The site on this nuclear transport factor 2 family protein from Rhabdothermincola posed a problem of mixed chemistry. Aliphatic and aromatic side chains lay among acidic residues and exposed backbone, so a nanobody had to cover oily surface while accommodating polar groups. The structures and outcomes described here are predictions from a structural model, plausible but never verified by experiment.

Target sequence: MSGPDALARRAAQRYVDAVNDADGERLLALFDEHATLLHPTGRYEGHASIRRFYEEIVFAGRARLRPGRLVAEDRTAMLEFFATSPLADADAAPLRTLDVFTVDGNGAITELVVYYL

Starting nanobody: QVQLQESGGGLVQAGGSLRLSCAASGRTFSIFSMGWFRQAPGKEREFVATIHLFVGRTYYTDSVKGRFTISRDNAKNTVYLQMNSLKPDDTAVYYCAAGPIFAFGSRNDDLYDYWGQGTQVTVSS

Predicted structure:
């Protein structure tokens, strides 16, 4: 099996799939119980807070993530996203982000940091 | 639970300038984009300009590019529309609108959850 970078890479890939499926329960299962999401809108600690973020912002906005470059080393993965929504005009430019995933030894996300371009 | 208040409209001669303001208040944490729409008598409301409050990216309808500039002051929860080189065709009621992260750049006014009362801009020939 691959080393710890494979755990981080797989967590990032599963995250994309869960968000694009709008599957809140599968998405939350990727996060450690005490995980932290750092987003420019705030710091979200634990499952209840993280669930609220995805429900109120991401799923309500019907976000669709197109993954870009993915680089993983040790327990960290860095993944580019080009985020769109079917609610936006067809010619609206996507929002570009860089998401940085940190996982534990079981592959659970312990920290996710979101940077916008 | 967000209130939007426009100001700055009025009567101006063609070629002149006006600056519209829109102040947001209330529970503003869920607003990521703000913009301007306008409605002339007998016409549909049309998109003018939008700005993403977080990343600062702007988008304009073609007829105002180069003449109108949207900007923000996040400390005041306020956006501005600087309108230069005004034409009689710019005469309309201008509405401030605010919406979620993916309303940015949308001409679809259904995506904007909050609206101001509108401010009249009249451009005389």
């Amino acid at each position: 099996m691959s080393g710890p970078d494979a755990l981080a890479r797989r967590a990032a890939q599963r995250y994309v799939d869960a968000v694009n499926d709008a599957d809140g329960e599968r998405l939350l299962a990727l996060f450690d119980e005490h995980a932290t999401l750092l987003h420019p809108t705030g710091r979200y600690e634990g499952h209840a807070s993280i669930r609220r973020f995805y429900e109120e912002i991401v799923f309500a906005g019907r976000a669709r993530l197109r993954p870009g470059r993915l680089v993983a080393e040790d327990r960290t993965a860095m993944l580019e996203f080009f985020a769109t929504s079917p609610l936006a005009d067809a010619d609206a430019a996507p929002l570009r982000t860089l998401d940085v995933f940190t996982v534990d030894g079981n592959g659970a996300i312990t920290e996710l940091v979101v940077y916008y371009l | 639970q967000v209130q939007l208040q426009e100001s700055g409209g009025g009567l101006v001669q063609a070629g002149g300038s006006l600056r519209l303001s829109c102040a947001a208040s209330g529970r503003t944490f869920s607003i990521f984009s703000m913009g301007w729409f306008r409605q002339a008598p007998g016409k549909e409301r049309e998109f003018v300009a939008t700005i993403h409050l977080f990343v600062g990216r702007t988008y304009y309808t073609d007829s105002v590019k180069g003449r109108f500039t949207i900007s923000r002051d996040n400390a005041k929860n306020t956006v501005y529309l600087q309108m230069n080189s005004l034409k009689p065709d710019d005469t309309a009621v201008y509405y401030c609108a605010a919406g979620p992260i993916f309303a940015f750049g949308s001409r679809n006014d259904d995506l904007y959850d909050y609206w101001g009362q509108g401010t009249q801009v009249t451009v005389s020939s």

Numbering runs sequentially along each chain and follows no antibody scheme. Every swap was made in the nanobody and judged against the parent sequence, meaning the best design up to that round.

## Round 1: position 29

The swap p.Phe29Arg replaced a CDR1 ring that grazed target Glu56. Computed binding stayed about level, and the parent sequence was retained. The arginine only brushed target Thr41 and Tyr44, forming no salt bridge with the acid.

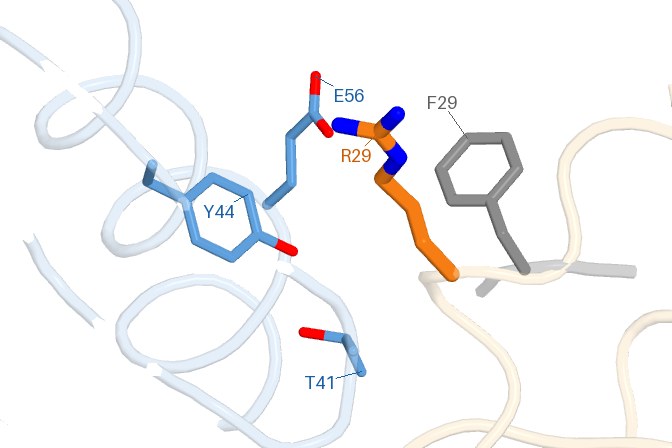
The p.Phe29Arg swap near target Thr41, Tyr44 and Glu56, with the old side chain gray, the new one orange and target residues blue. Each close-up shows one of several predicted models, with close polar atoms joined by dashes; a bond that most other predictions lack is treated as absent in the text.

## Round 2: position 106

In CDR3, p.Ser106Asp removed a hydroxyl that hydrogen-bonded to target Asp89. The variant ranked worse and was dropped. It could not be placed reliably, though repulsion between neighboring carboxylates was a plausible cause.

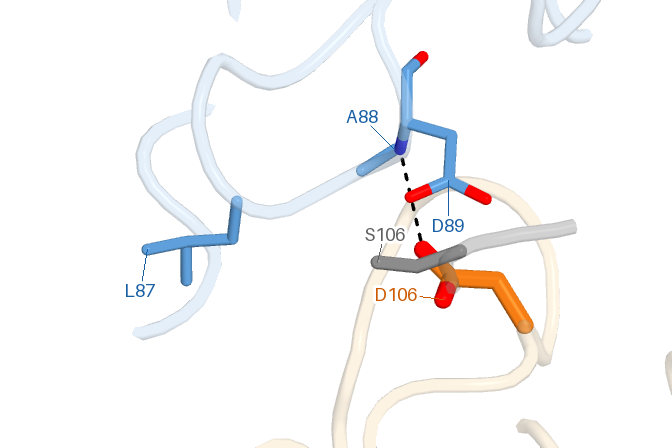
The p.Ser106Asp swap beside target Leu87, Ala88 and Asp89.

## Round 3: position 32

The CDR1 ring changed by p.Phe32Thr lay against target Thr41 and Ile57. The swap was predicted to be harmless but was not adopted. Threonine kept just a light touch on Thr41, suggesting that the ring was dispensable.

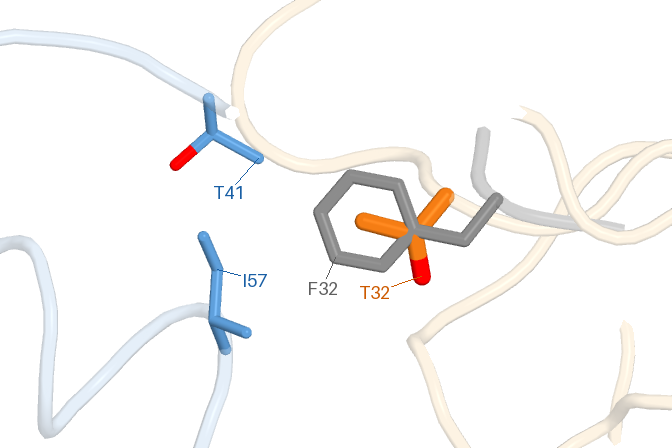
The p.Phe32Thr swap with target Thr41 and Ile57.

## Round 4: positions 32 and 100

Next, p.Phe32Met + p.Pro100Lys changed that same ring and a CDR3 proline with no consistent target contact. Computed binding went up, and this became the parent sequence. Met32 settled against target His39 and Tyr116, while Lys100 skimmed target Glu56. A flexible thioether may have suited those aromatic residues, but neither swap could be credited alone.

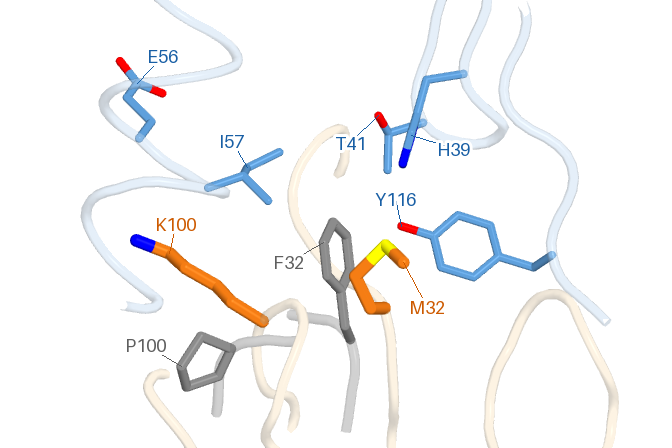
The p.Phe32Met + p.Pro100Lys pair among target His39, Thr41, Glu56, Ile57 and Tyr116.

## Round 5: position 55

In CDR2, p.Val55Trp enlarged a residue resting on target Tyr116 and Leu117. The design ranked far worse and was discarded. No dependable pose emerged, perhaps because the indole was too large for this spot.

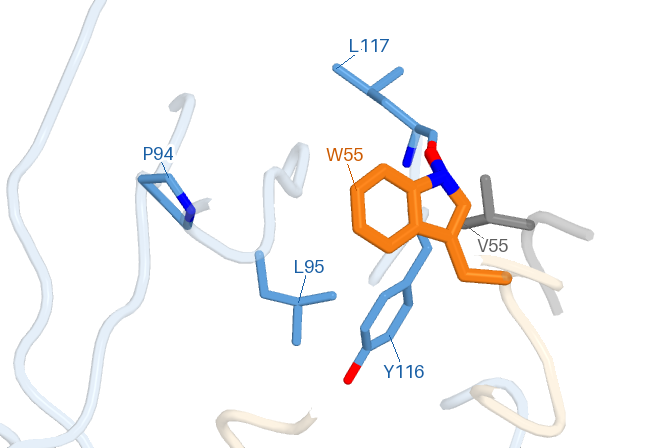
The p.Val55Trp swap near target Pro94, Leu95, Tyr116 and Leu117.

## Round 6: positions 57 and 102

The pair p.Arg57Tyr + p.Phe102Tyr altered a CDR2 arginine that brushed target Ala93 and Pro94, and a CDR3 ring nestled among target Gly61, Ala63, Ala83, Thr84, Ser85 and Leu95. It was predicted to be harmful and was rejected. The binding mode became uncertain. Burying a hydroxyl in that largely nonpolar patch could have been costly, although losing the arginine might equally have mattered.

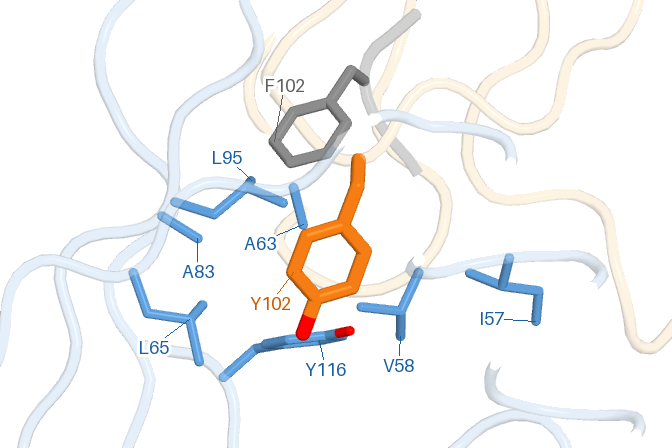
The p.Phe102Tyr swap with target Ile57, Ala63, Ala83 and Leu95.

## Round 7: position 101

With p.Ile101Leu, a CDR3 residue touching target Ile57 and Leu95 became its isomer. The ranking hardly moved, so isoleucine stayed. Leucine leaned on target Gly61 instead, apparently an even trade of nonpolar contact.

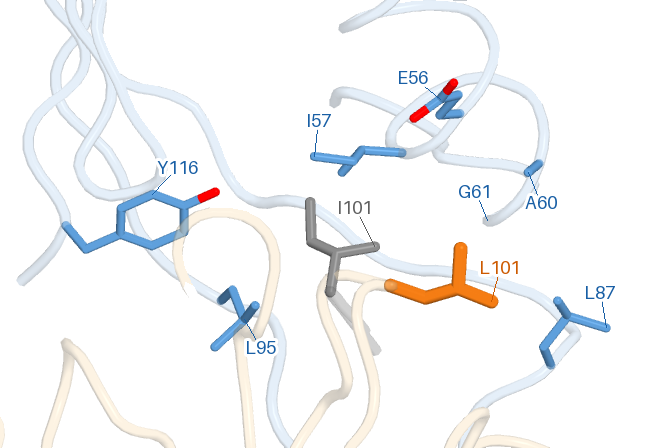
The p.Ile101Leu swap near target Ile57, Gly61 and Leu95.

## Round 8: positions 108 and 111

In CDR3, p.Asn108Ile + p.Leu111Phe replaced an asparagine at the edge of target Asp89 and a leucine lying against target Leu87. Computed binding went down sharply, and both were discarded. Without a trustworthy pose, a lost polar group could not be distinguished from crowding by the new ring.

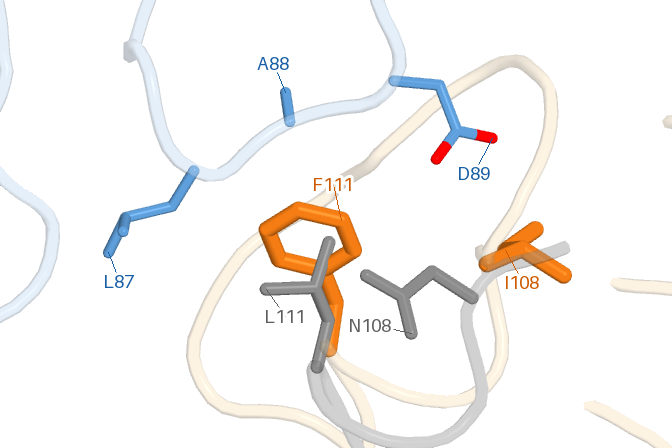
The p.Asn108Ile + p.Leu111Phe variant laid onto the earlier design's pose, beside target Leu87, Ala88 and Asp89.

## Round 9: position 106

The swap p.Ser106Asp recurred in the current parent sequence, where serine still hydrogen-bonded to target Asp89. It again ranked worse and was dropped. Its placement was once more unresolved, and like-charge repulsion remained the likely explanation.

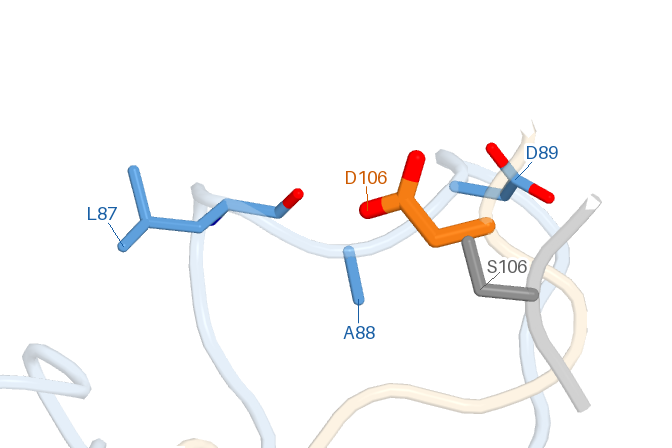
The p.Ser106Asp swap with target Leu87, Ala88 and Asp89.

## Round 10: position 30

In CDR1, p.Ser30Tyr replaced a serine lightly touching target Thr41 and Ile57. Computed binding was essentially unchanged, and serine was kept. Tyrosine lay along the target helix at Glu56 and Ile57, but the added contact brought no evident benefit.

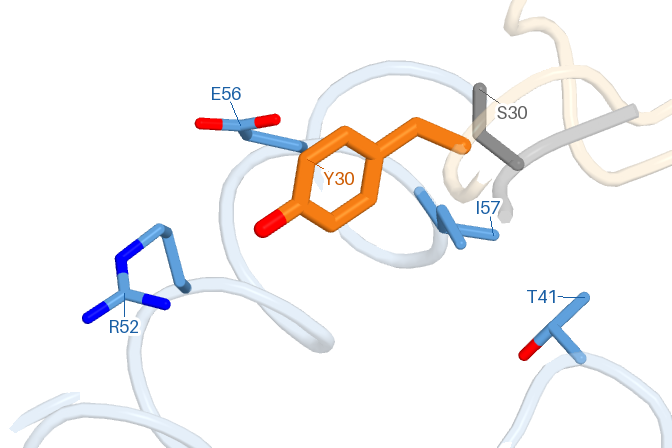
The p.Ser30Tyr swap near target Thr41, Arg52, Glu56 and Ile57.

## Round 11: position 54

The swap p.Phe54Trp expanded a CDR2 ring seated on the target loop at Pro40 and Thr41. It was predicted to be harmful and was set aside. The model gave no firm placement; possibly the seat could not accommodate a fused ring.

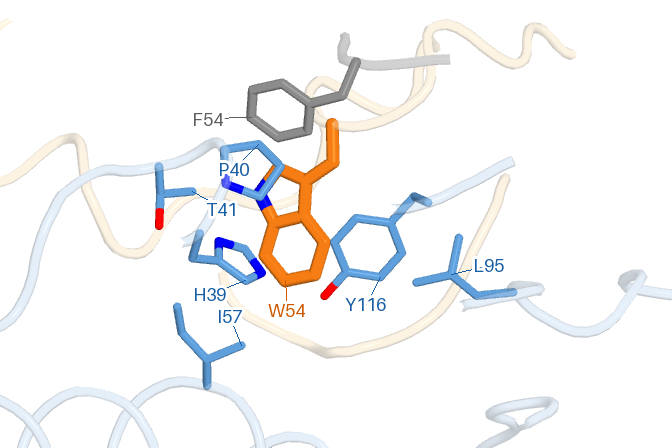
The p.Phe54Trp swap near target Pro40, Thr41 and Tyr116.

## Round 12: position 29

The ring changed by p.Phe29Ser made glancing contacts with target Thr41, Tyr44, Glu56 and Ile57. This variant ranked better and became the parent sequence. Serine merely grazed Thr41, while nanobody Ile101 gained contact with target Gly61. Since arginine had been neutral, shedding bulk may have helped the loops settle, though the contacts offered little explanation.

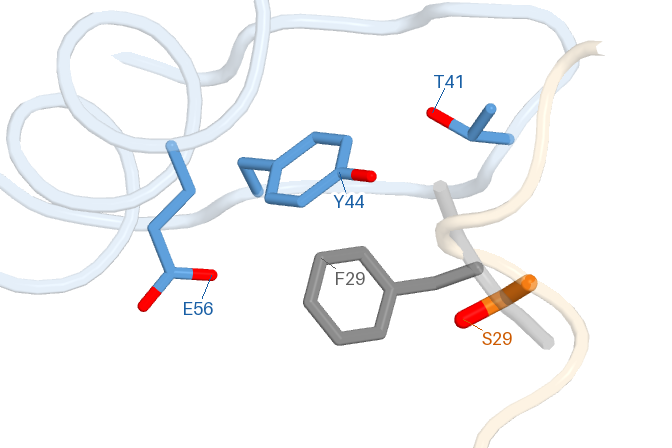
The p.Phe29Ser swap with target Thr41, Tyr44 and Glu56.

## Round 13: positions 100 and 102

In p.Lys100Ser + p.Phe102Leu, the outgoing lysine skimmed target Glu56 and Ile57. The phenylalanine made a backbone hydrogen bond to Ile57 and contacted target Ile57, Ala63, Ala83, Thr84, Ser85 and Leu95. Computed binding went down steeply, and the pair was rejected. Ser100 kept the light contacts, but Leu102 lost the hydrogen bond and only brushed target Gly61, Ala63 and Ser85. Poorer filling seemed likely, although the lost charge could have contributed.

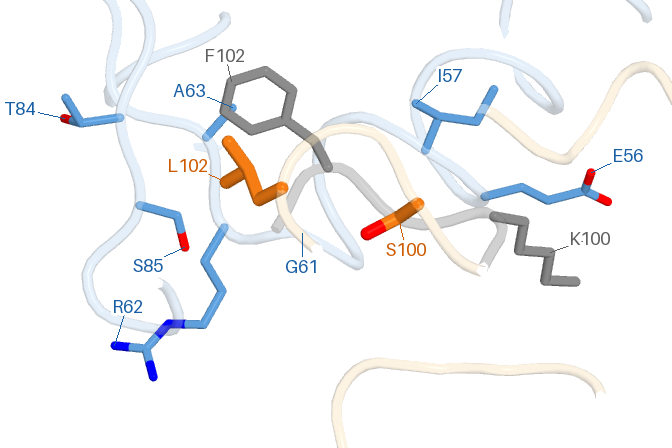
The p.Lys100Ser + p.Phe102Leu pair near target Glu56, Ile57, Gly61, Ala63 and Ser85.

## Round 14: position 106

By now, the serine replaced in p.Ser106Ile only grazed target Leu87 and Asp89. The design ranked far better and took over as the parent sequence. Isoleucine itself just brushed Leu87, but nanobody Gly105 gained a backbone-to-backbone hydrogen bond with Asp89, and nanobody Val55 gained contact with target Leu117. The branched hydrophobe may have helped position CDR3 against the target loop.

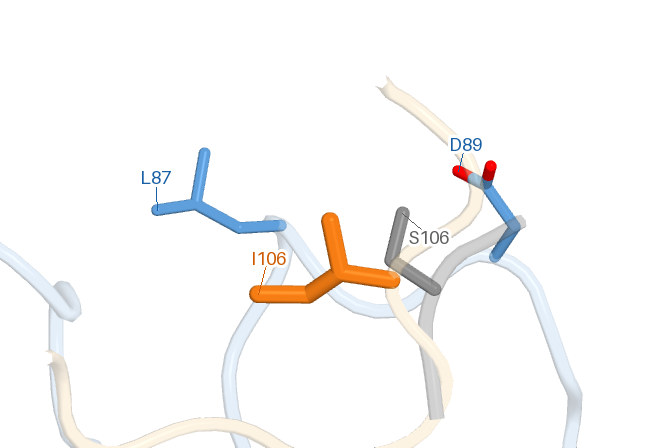
The p.Ser106Ile swap beside target Leu87 and Asp89.

## Round 15: positions 32 and 111

The pair p.Met32Phe + p.Leu111Gly changed the methionine against target His39 and Tyr116 and the leucine against target Leu87. It was predicted to be very harmful and was discarded. Phe32 kept those contacts and added target Ile57, whereas Gly111 had no stable partner. Nanobody Arg57 also lost its hydrogen bonds to the target backbone at Ala93 and Pro94. Removing the leucine was the likelier cause, but it was never tested alone.

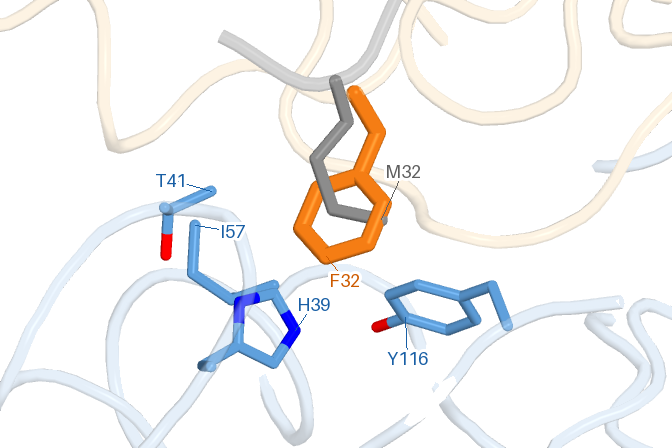
The p.Met32Phe swap with target His39, Thr41, Ile57 and Tyr116.

## Round 16: position 55

The swap p.Val55Thr put a hydroxyl into the side chain touching target Tyr116 and Leu117. It was predicted to be harmless, and valine remained. Threonine preserved both contacts, although nanobody Arg57 lost its bond to target Ala93. Considered alongside tryptophan, this suggested that size mattered more than polarity.

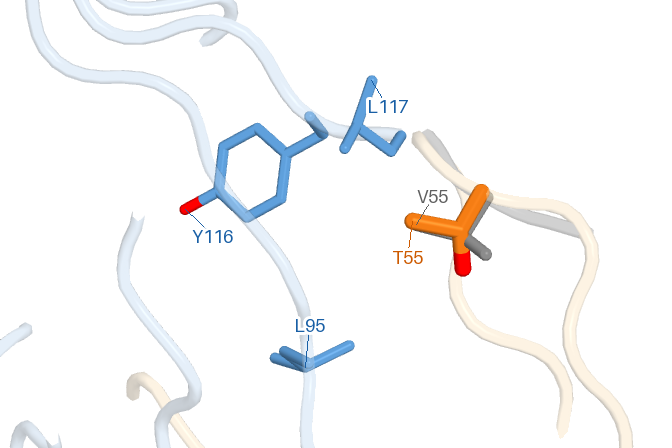
The p.Val55Thr swap near target Leu95, Tyr116 and Leu117.

## Round 17: position 102

On its own, p.Phe102Ala removed the ring contacting target Ile57, Ala63, Ala83 and Leu95. Computed binding went down, so phenylalanine stayed. Alanine retained both the contact and the backbone hydrogen bond with Ile57 but reached none of the others, implying that the ring's nonpolar coverage mattered in itself.

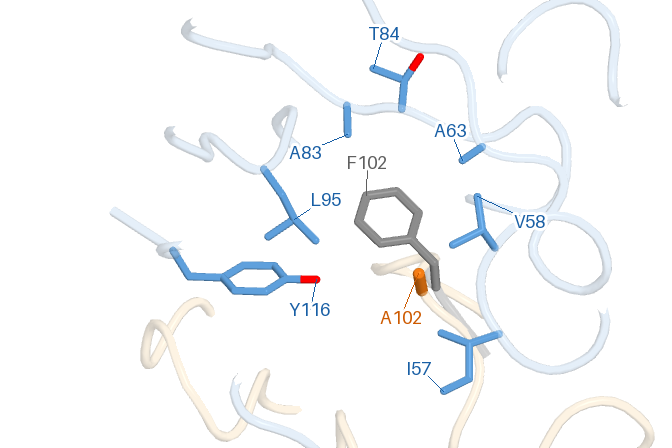
The p.Phe102Ala swap among target Ile57, Ala63, Ala83 and Leu95.

## Round 18: position 106

With p.Ile106Thr, the residue brushing target Leu87 kept its branching but became smaller and polar. The variant ranked worse and was not adopted. Threonine hydrogen-bonded to the Leu87 backbone, and nanobody Lys100 formed a salt bridge with target Glu56. These gains evidently did not compensate, consistent with isoleucine also outranking serine.

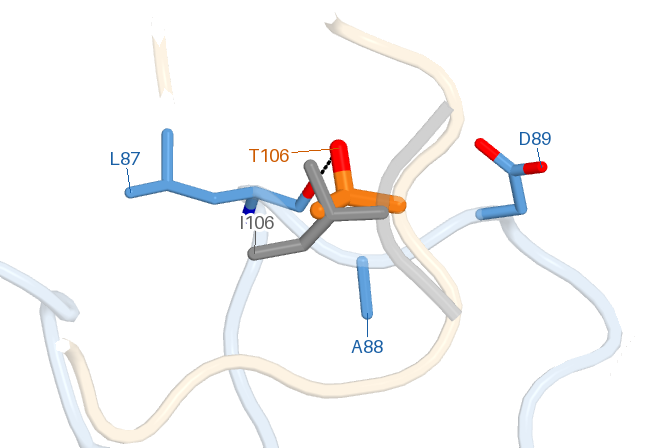
The p.Ile106Thr swap beside target Leu87, Ala88 and Asp89.

## What the predictions favored

The best design came from round 14 and carried p.Phe29Ser + p.Phe32Met + p.Pro100Lys + p.Ser106Ile. It ranked far better than the start, with a confidently predicted interface.

Final nanobody: QVQLQESGGGLVQAGGSLRLSCAASGRTSSIMSMGWFRQAPGKEREFVATIHLFVGRTYYTDSVKGRFTISRDNAKNTVYLQMNSLKPDDTAVYYCAAGKIFAFGIRNDDLYDYWGQGTQVTVSS

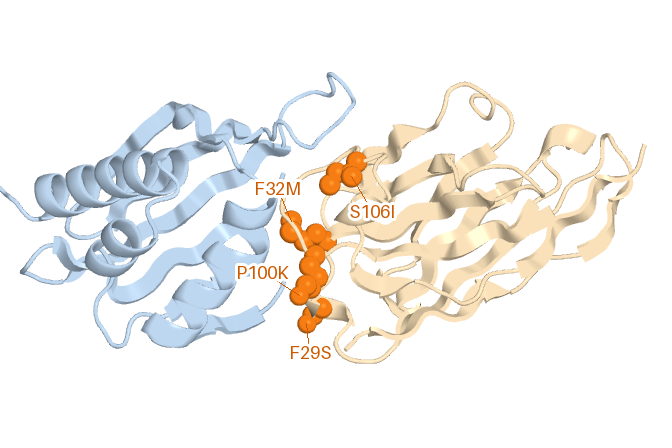
The final complex, with the target pale blue, the nanobody pale orange and side chains that differ from the start as orange spheres.

The predictions favored phenylalanine at nanobody position 102, covering target Ile57, Ala63, Ala83 and Leu95. Around target Tyr116, they supported phenylalanine at 54 and a small branched residue at 55, with His52 and Met32 completing the contact. Methionine's advantage was established only together with Lys100. At the peripheral position 29, serine was preferred to phenylalanine.

Along the target's Leu87 to Asp89 loop, the model favored isoleucine at nanobody position 106 and, less certainly, leucine at 111. Target backbone supplied the hydrogen-bond partners, with Ile57 pairing to nanobody Phe102, Asp89 to Gly105, and Ala93 and Pro94 to Arg57. The predictions argued against tryptophan at 54 or 55, shrinking the ring at 102, and polar residues at 106, particularly an acid beside target Asp89.